Engineer: The target is a TlpA disulfide reductase family protein from Thermithiobacillus: MSDQAPKPAWWRPGRHWIPHWSTWLILLVAAYFWWRPLAWVSDPMTPAPAISAQLLDGRTFDLNQHRGQVVLINVWAPWCPPCRREMPAMAEYYQANQDRPFTILALADDEEAAVRDFVRKQGIPFPVGLTRQASGLAALGDISRIPTSFIIDKQGRVVHRITGPLHPGRLHSLIDPLL

The starting binder is a nanobody: QVQLVESGGGPVEAGGSLRLSCAASGRTLGAYSMAWFRQAPGKEREFLSVLYRSDGSTSIADSVKGRFTMSRDPAKITVYLQMNGLKPEDTAVYYCAAVPAGLFRLDNPDADVDDWGQGTQVTVSS

Backbone model:
């Protein structure tokens, strides 16, 4: 407490200059922290790299030709138990959204014969390719842990990256708002 | 497994048209790409067309391109083969086939067929 500041003559300490300016500072700081995600959010919405893959049917999936659609890129393998456990939910979600601007590119890390056998036995309805026959995957970041999924919005931006299996509730919460 | 029933075959005059239907039951068509084949007497089974599960697009064999088209009904349980400008050479048994989604390949179209229909006879008279 300073004795030189211009203070009220008949009132002493301590106060009260608890001034509305400190209230405004608190509000500004709160507003700053509340608005930070809006103003400073850089890149969970990064433009997706150029990705293409040869599908099991011999056709090419080119991510750039899927603007206007939400794309779920899933990196998996038939030998991966958590990958196998997520497939029924992904198949159900894919089939339920066939009339929506949505598709899946499932890229398997295994030999073609093993992947074909799995697709046949499990009745996988969505597009499947091999990681070894895909280009541009490294630009998505680390995919060494599987399953790993990337959700690409209609504008071709990576909006979600998920490591680990996708459960039905997670598929709906992450993808439905983007459709 | 899918049970497939073809219909719409029969006799037709040269230059005429037929529309074949393939009704599927057992599993949804959503798990399969659907294809049409034919087999003329004494010949090997010939691929005609496929409707891809992933995007609903079609591929038509060059031998019948421009004359045959493939489509699906809005309910996605029946596929059609529209055959126009029929010739006596088109006389054959026509088969519907179901291929697990994503496994169909144009360079080997019958390799991954899970289920065949029993066939419907098309006879084109001159």

How does it sit?

Analyst: All structures and outcomes here come from computation, not experiment. Numbering is sequential along each chain, with no antibody scheme. In the binder's CDR2, Tyr52, Ser54, Asp55 and Ser57 gather around target Arg59. In CDR3, Gly102 makes a backbone hydrogen bond with target Asp57, and Leu103 rests against target Arg116, Val119 and Arg120. Binder Asp112 forms salt bridges with both of those arginines, and binder Asp114 with Arg120.

Engineer: As a first step, would Y52F make binding worse or better?

Analyst: Worse, by prediction. Binder Tyr52 lies against target Arg59, and with phenylalanine the complex cannot be placed reliably. Only the hydroxyl is removed, which suggests it matters beside this charged patch. Tyrosine stays.

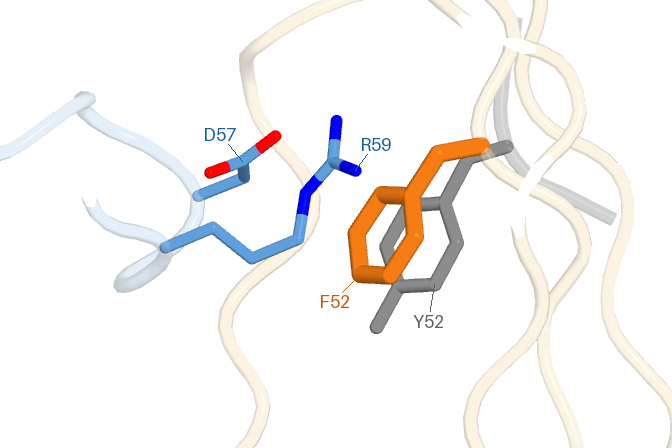
Y52F near target Asp57 and Arg59, with the old side chain gray, the new one orange and target residues blue. Only one of the repeated predictions is pictured each time, with dashes for its possible hydrogen bonds; some don't hold up in repeat predictions, and the text doesn't count them.

Engineer: Do G102N and L106P together tend to improve or spoil binding?

Analyst: They improve predicted binding, and both enter the working design. Binder Asn102 keeps the backbone bond to target Asp57, adds hydrogen bonds to the backbone of target Ile124 and Phe126, and leans on Phe126. Binder Pro106 grazes target Asp57, where leucine had no steady contact, while binder Ala101 leaves target Pro125. The new amide bonds are a plausible cause, but the replacements are not separated.

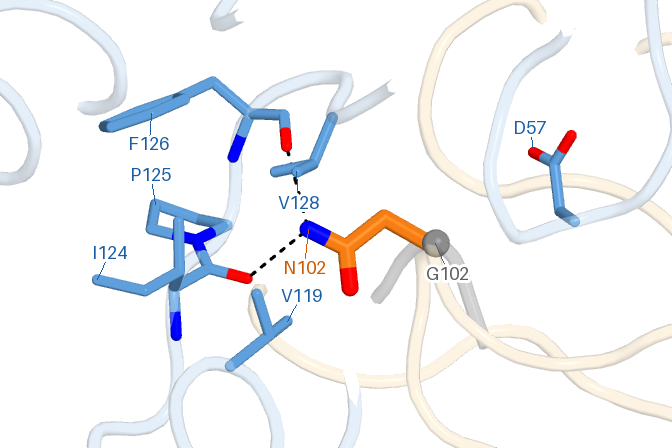
G102N among target Asp57, Ile124 and Phe126.

Engineer: Were the binder to carry N102G and D114A, how would it fare?

Analyst: Likely far worse than the working design, so neither is kept. Glycine removes the amide that reaches the target backbone, and alanine removes the charge paired with target Arg120. No dependable pose emerges, and the blame cannot be divided.

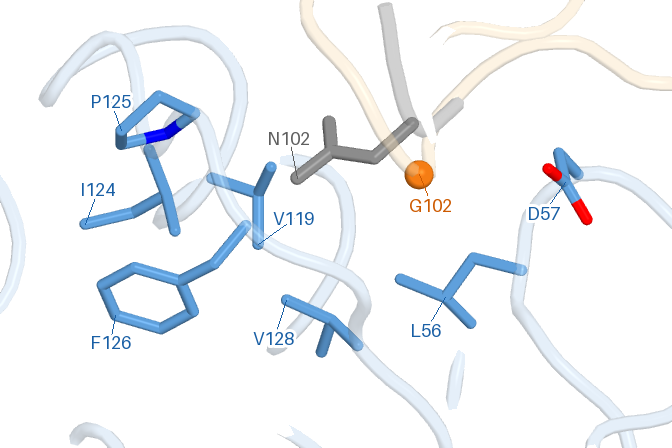
N102G beside target Asp57, Ile124 and Phe126.

Engineer: Is D114S alone affinity-enhancing, affinity-reducing or neutral?

Analyst: Strongly affinity-reducing in the prediction, so aspartate stays. Binder Asp114 pairs with target Arg120, which serine cannot do by charge. Without a trustworthy structure for the variant, though, that loss is not established as the cause.

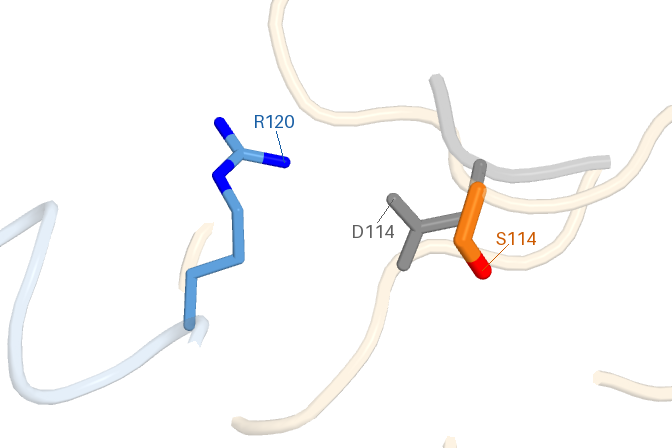
D114S next to target Arg120.

Engineer: Does D114W disrupt association?

Analyst: No, modelled association is about the same, and the working design keeps Asp114. Tryptophan gives up the salt bridge to target Arg120 and finds no lasting partner, while binder Ala31 comes against target Pro125. The bridge therefore seems dispensable, and the contacts leave serine's large penalty unexplained.

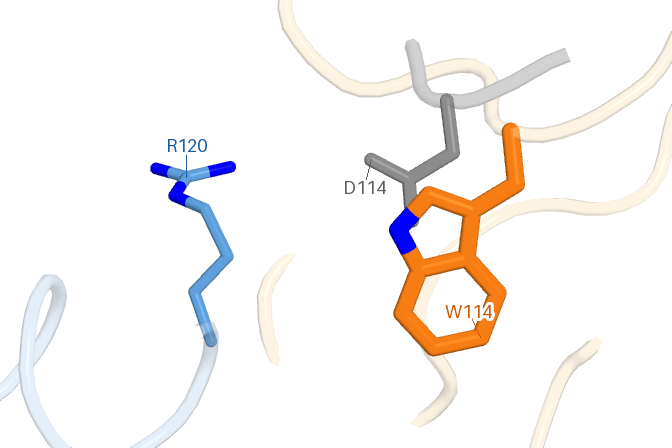
D114W next to target Arg120.

Engineer: Would N102P with L103F hurt the binder's grip?

Analyst: Yes, the pair is expected to weaken it greatly and is dropped. Binder Asn102 bonds to the target backbone, and binder Leu103 fits against target Leu56, Arg116, Val119 and Arg120. The variant has no convincing placement. Proline lacks both the side-chain amide and a backbone NH, and phenylalanine may crowd leucine's space, so either could be responsible.

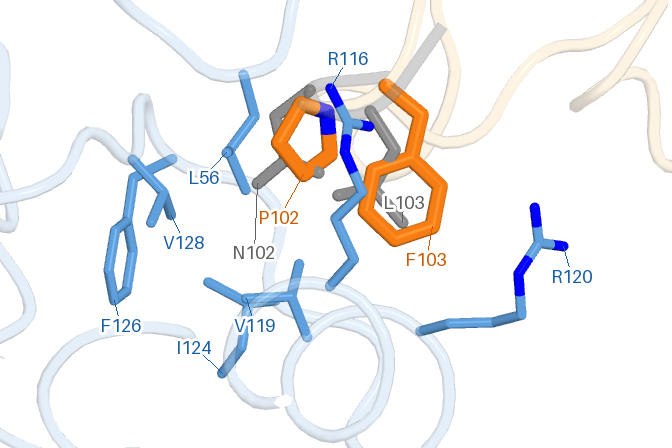
N102P and L103F among target Leu56, Arg116, Val119, Arg120, Ile124 and Phe126.

Engineer: Hypothetically, would N102F make binding worse or better?

Analyst: Far worse, as computed, with the pose left uncertain. A phenyl ring cannot replace asparagine's hydrogen bonds to the backbone of target Ile124 and Phe126, and hydrophobic bulk apparently does not compensate. Asparagine stays.

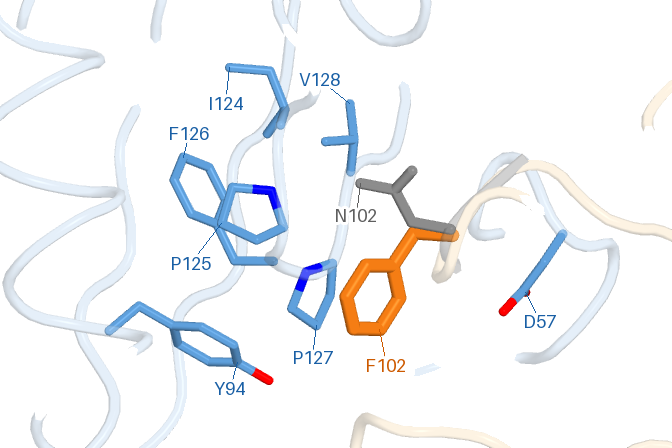
N102F near target Tyr94, Ile124, Phe126 and Val128.

Engineer: Does D112E tend to improve binding or spoil it?

Analyst: It tends to improve it in the predictions, and is carried forward. Binder Glu112 keeps the salt bridges to target Arg116 and Arg120 but loses aspartate's backbone hydrogen bond to Arg120. Binder framework residue Lys76 gains a salt bridge with target Asp99. The extra methylene may let the charges pair while the nanobody settles a little differently.

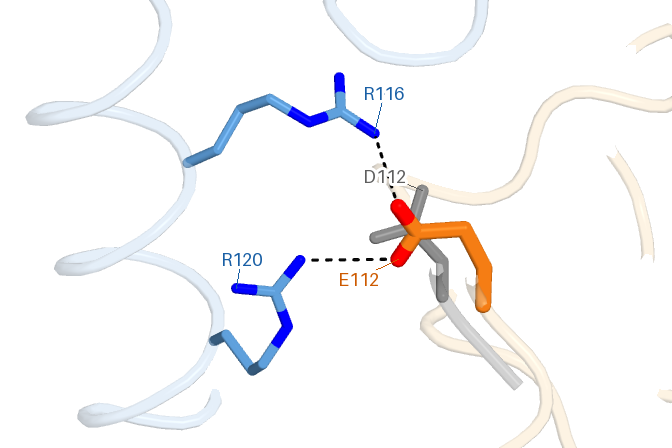
D112E facing target Arg116 and Arg120.

Engineer: With L103Y, how would it fare against the working design?

Analyst: Likely far worse, so leucine remains. Binder Leu103 nestles among target Leu56, Arg116, Val119 and Arg120, whereas the tyrosine variant finds no reliable fit. This replacement stands alone, which strengthens the suspicion that an aromatic ring is too large here.

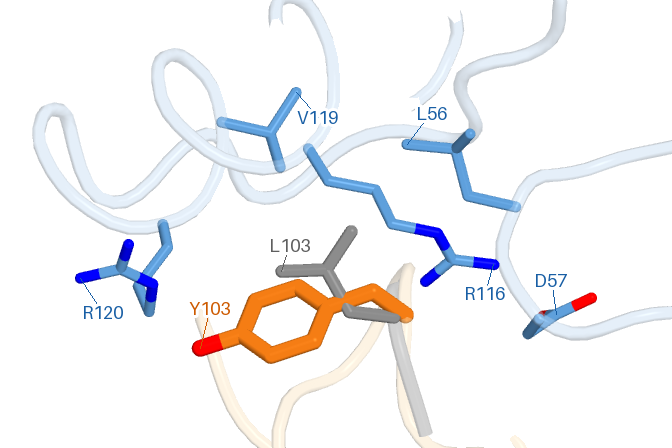
L103Y among target Leu56, Arg116, Val119 and Arg120.

Engineer: How would you categorise the effect of S33D on affinity?

Analyst: Strongly enhancing, by prediction, and it joins the working design. Binder Ser33 in CDR1 has no steady contact, and aspartate puts a negative charge near target Asp57, which would normally be unfavorable. Elsewhere, binder Ser54, Ala101 and Asn102 gain packing against target Pro127, Pro125 and Val119, respectively. Binder Ser57, Leu103 and Arg105 lose their respective contacts with target Arg59, Leu56 and Asp57. The benefit may come from that shift in seating, since the aspartate's own contact does not explain it.

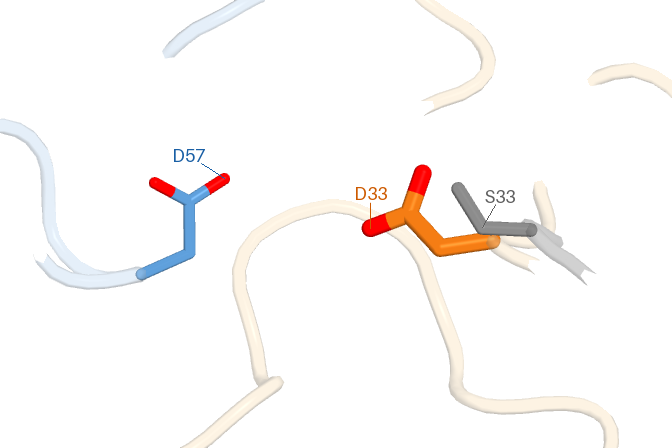
S33D near target Asp57.

Engineer: Does N102Q disrupt association?

Analyst: Yes, predicted association weakens, so it is set aside. In the working design, binder Asn102 now bonds to the backbone of target Ile124, Phe126 and Val128, tucked against target Leu56, Val119, Pro127 and Val128. Glutamine instead bonds to the backbone of target Pro125 and rests on Pro125 and Phe126. Binder Ala101 loses its contact with that proline, although binder Asp114 recovers a lapsed bridge to target Arg120. The same amide on a longer arm probably overshoots its partners.

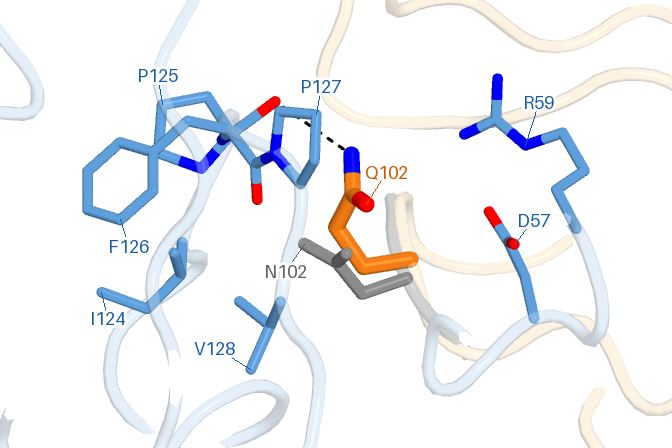
N102Q along target Ile124, Pro125, Phe126, Pro127 and Val128.

Engineer: Would F104L hurt the grip?

Analyst: Yes, it is expected to weaken binding, and phenylalanine is retained. Both side chains only brush target Leu56, Asp57 and Arg116, so the contacts offer no explanation. The ring might support the shape of CDR3.

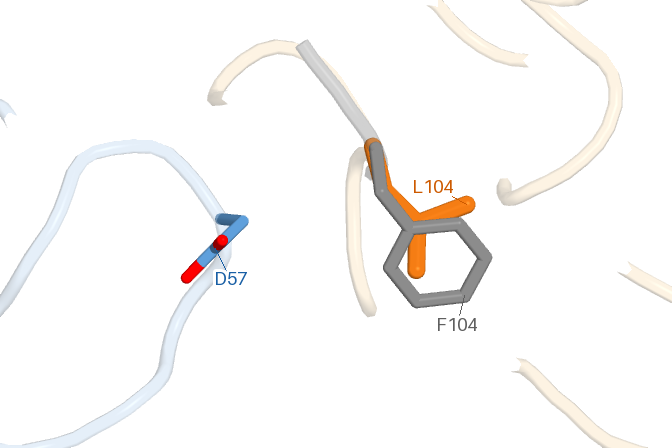
F104L near target Asp57.

Engineer: Would N102H make the binder worse or better?

Analyst: Far worse in the prediction, so asparagine stays. Histidine bonds to the backbone of target Pro125 and Phe126 but misses asparagine's bonds to target Ile124 and Val128. Binder Ser54, Lys76 and Ala101 lose contacts, while binder Pro106, Glu112 and Asp114 gain some. The ring seems unable to tuck in as asparagine does.

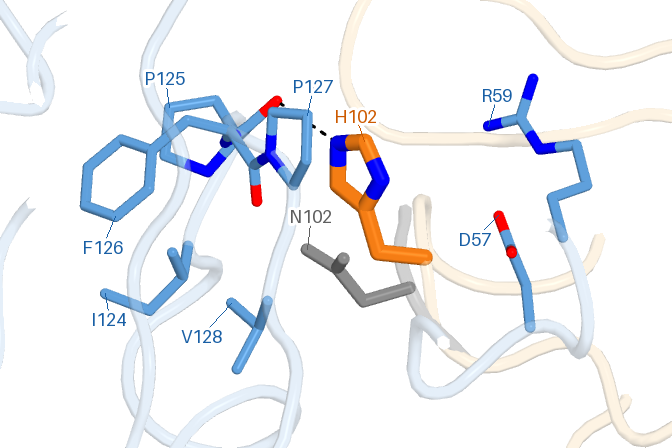
N102H along target Ile124, Pro125, Phe126, Pro127 and Val128.

Engineer: Do Y52Q and N102D together improve or spoil binding?

Analyst: They are predicted to spoil it badly, with no credible pose, and neither is adopted. Glutamine removes the ring lying against target Asp57 and Arg59. Aspartate has asparagine's size, but its charged side chain cannot donate hydrogen bonds to backbone carbonyls. Either change, or both, could account for this step.

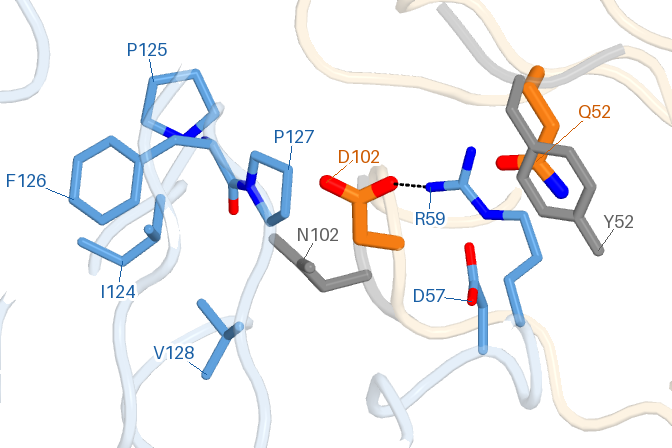
N102D and Y52Q with target Asp57, Arg59, Ile124, Phe126 and Val128.

Engineer: Is S54Q enhancing, reducing or neutral for affinity?

Analyst: About neutral, as modelled, so serine stays. Glutamine keeps serine's hydrogen bond to target Arg59 and its contact with target Pro127, and adds bonds to the backbone of target Pro125 and Phe126. Binder Ala101 loses its hold on that same Pro125. This loss, or the cost of ordering a flexible side chain, may cancel the gain.

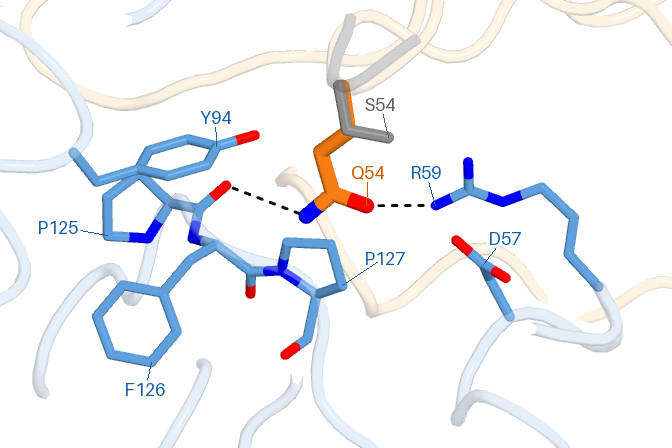
S54Q beside target Arg59, Pro125, Phe126 and Pro127.

Engineer: Does Y52E disrupt association?

Analyst: Yes, severely by prediction, and tyrosine is kept. Glutamate still touches target Arg59 but brings a like charge to target Asp57, where the ring used to lie. Binder Ser54 also loses target Arg59 and Pro127, though binder Asp114 regains target Arg120. Repulsion and the missing ring probably both contribute.

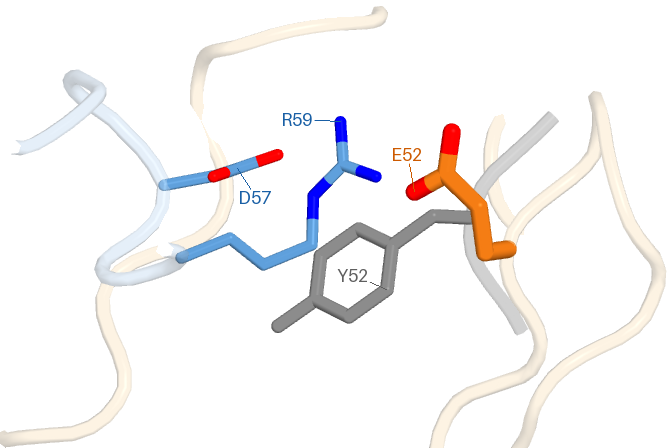
Y52E near target Asp57 and Arg59.

Engineer: Which design comes out best overall?

Analyst: The one carrying S33D, G102N, L106P and D112E, which has a confidently modelled interface and is predicted to bind far better than the start: QVQLVESGGGPVEAGGSLRLSCAASGRTLGAYDMAWFRQAPGKEREFLSVLYRSDGSTSIADSVKGRFTMSRDPAKITVYLQMNGLKPEDTAVYYCAAVPANLFRPDNPDAEVDDWGQGTQVTVSS

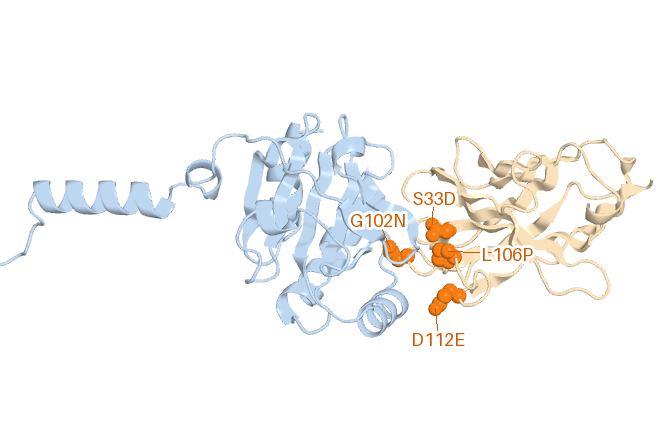
The whole final complex, with the target pale blue, the binder pale orange and side chains that differ from the start as orange spheres.

Engineer: What does this target want from a binder?

Analyst: The predictions favor a short, neutral amide at binder position 102, where asparagine meets the backbone of target Ile124, Phe126 and Val128. They favor leucine at 103 against the target helix, phenylalanine over leucine at 104, and tyrosine at 52 against target Asp57 and Arg59. Glutamate is preferred to aspartate at binder 112, facing target Arg120, and aspartate at binder 33 helps greatly for reasons that remain unclear. Binder Pro106 is carried along, its own contribution unknown.

They disfavor longer or ring-bearing side chains at binder 102, aromatic bulk at 103, and phenylalanine or glutamate at 52. Binder 54 accepts serine or glutamine, while 114 tolerates tryptophan but not serine. Added hydrogen bonds or salt bridges alone do not ensure better predicted binding, so each replacement is best judged by how the whole interface responds.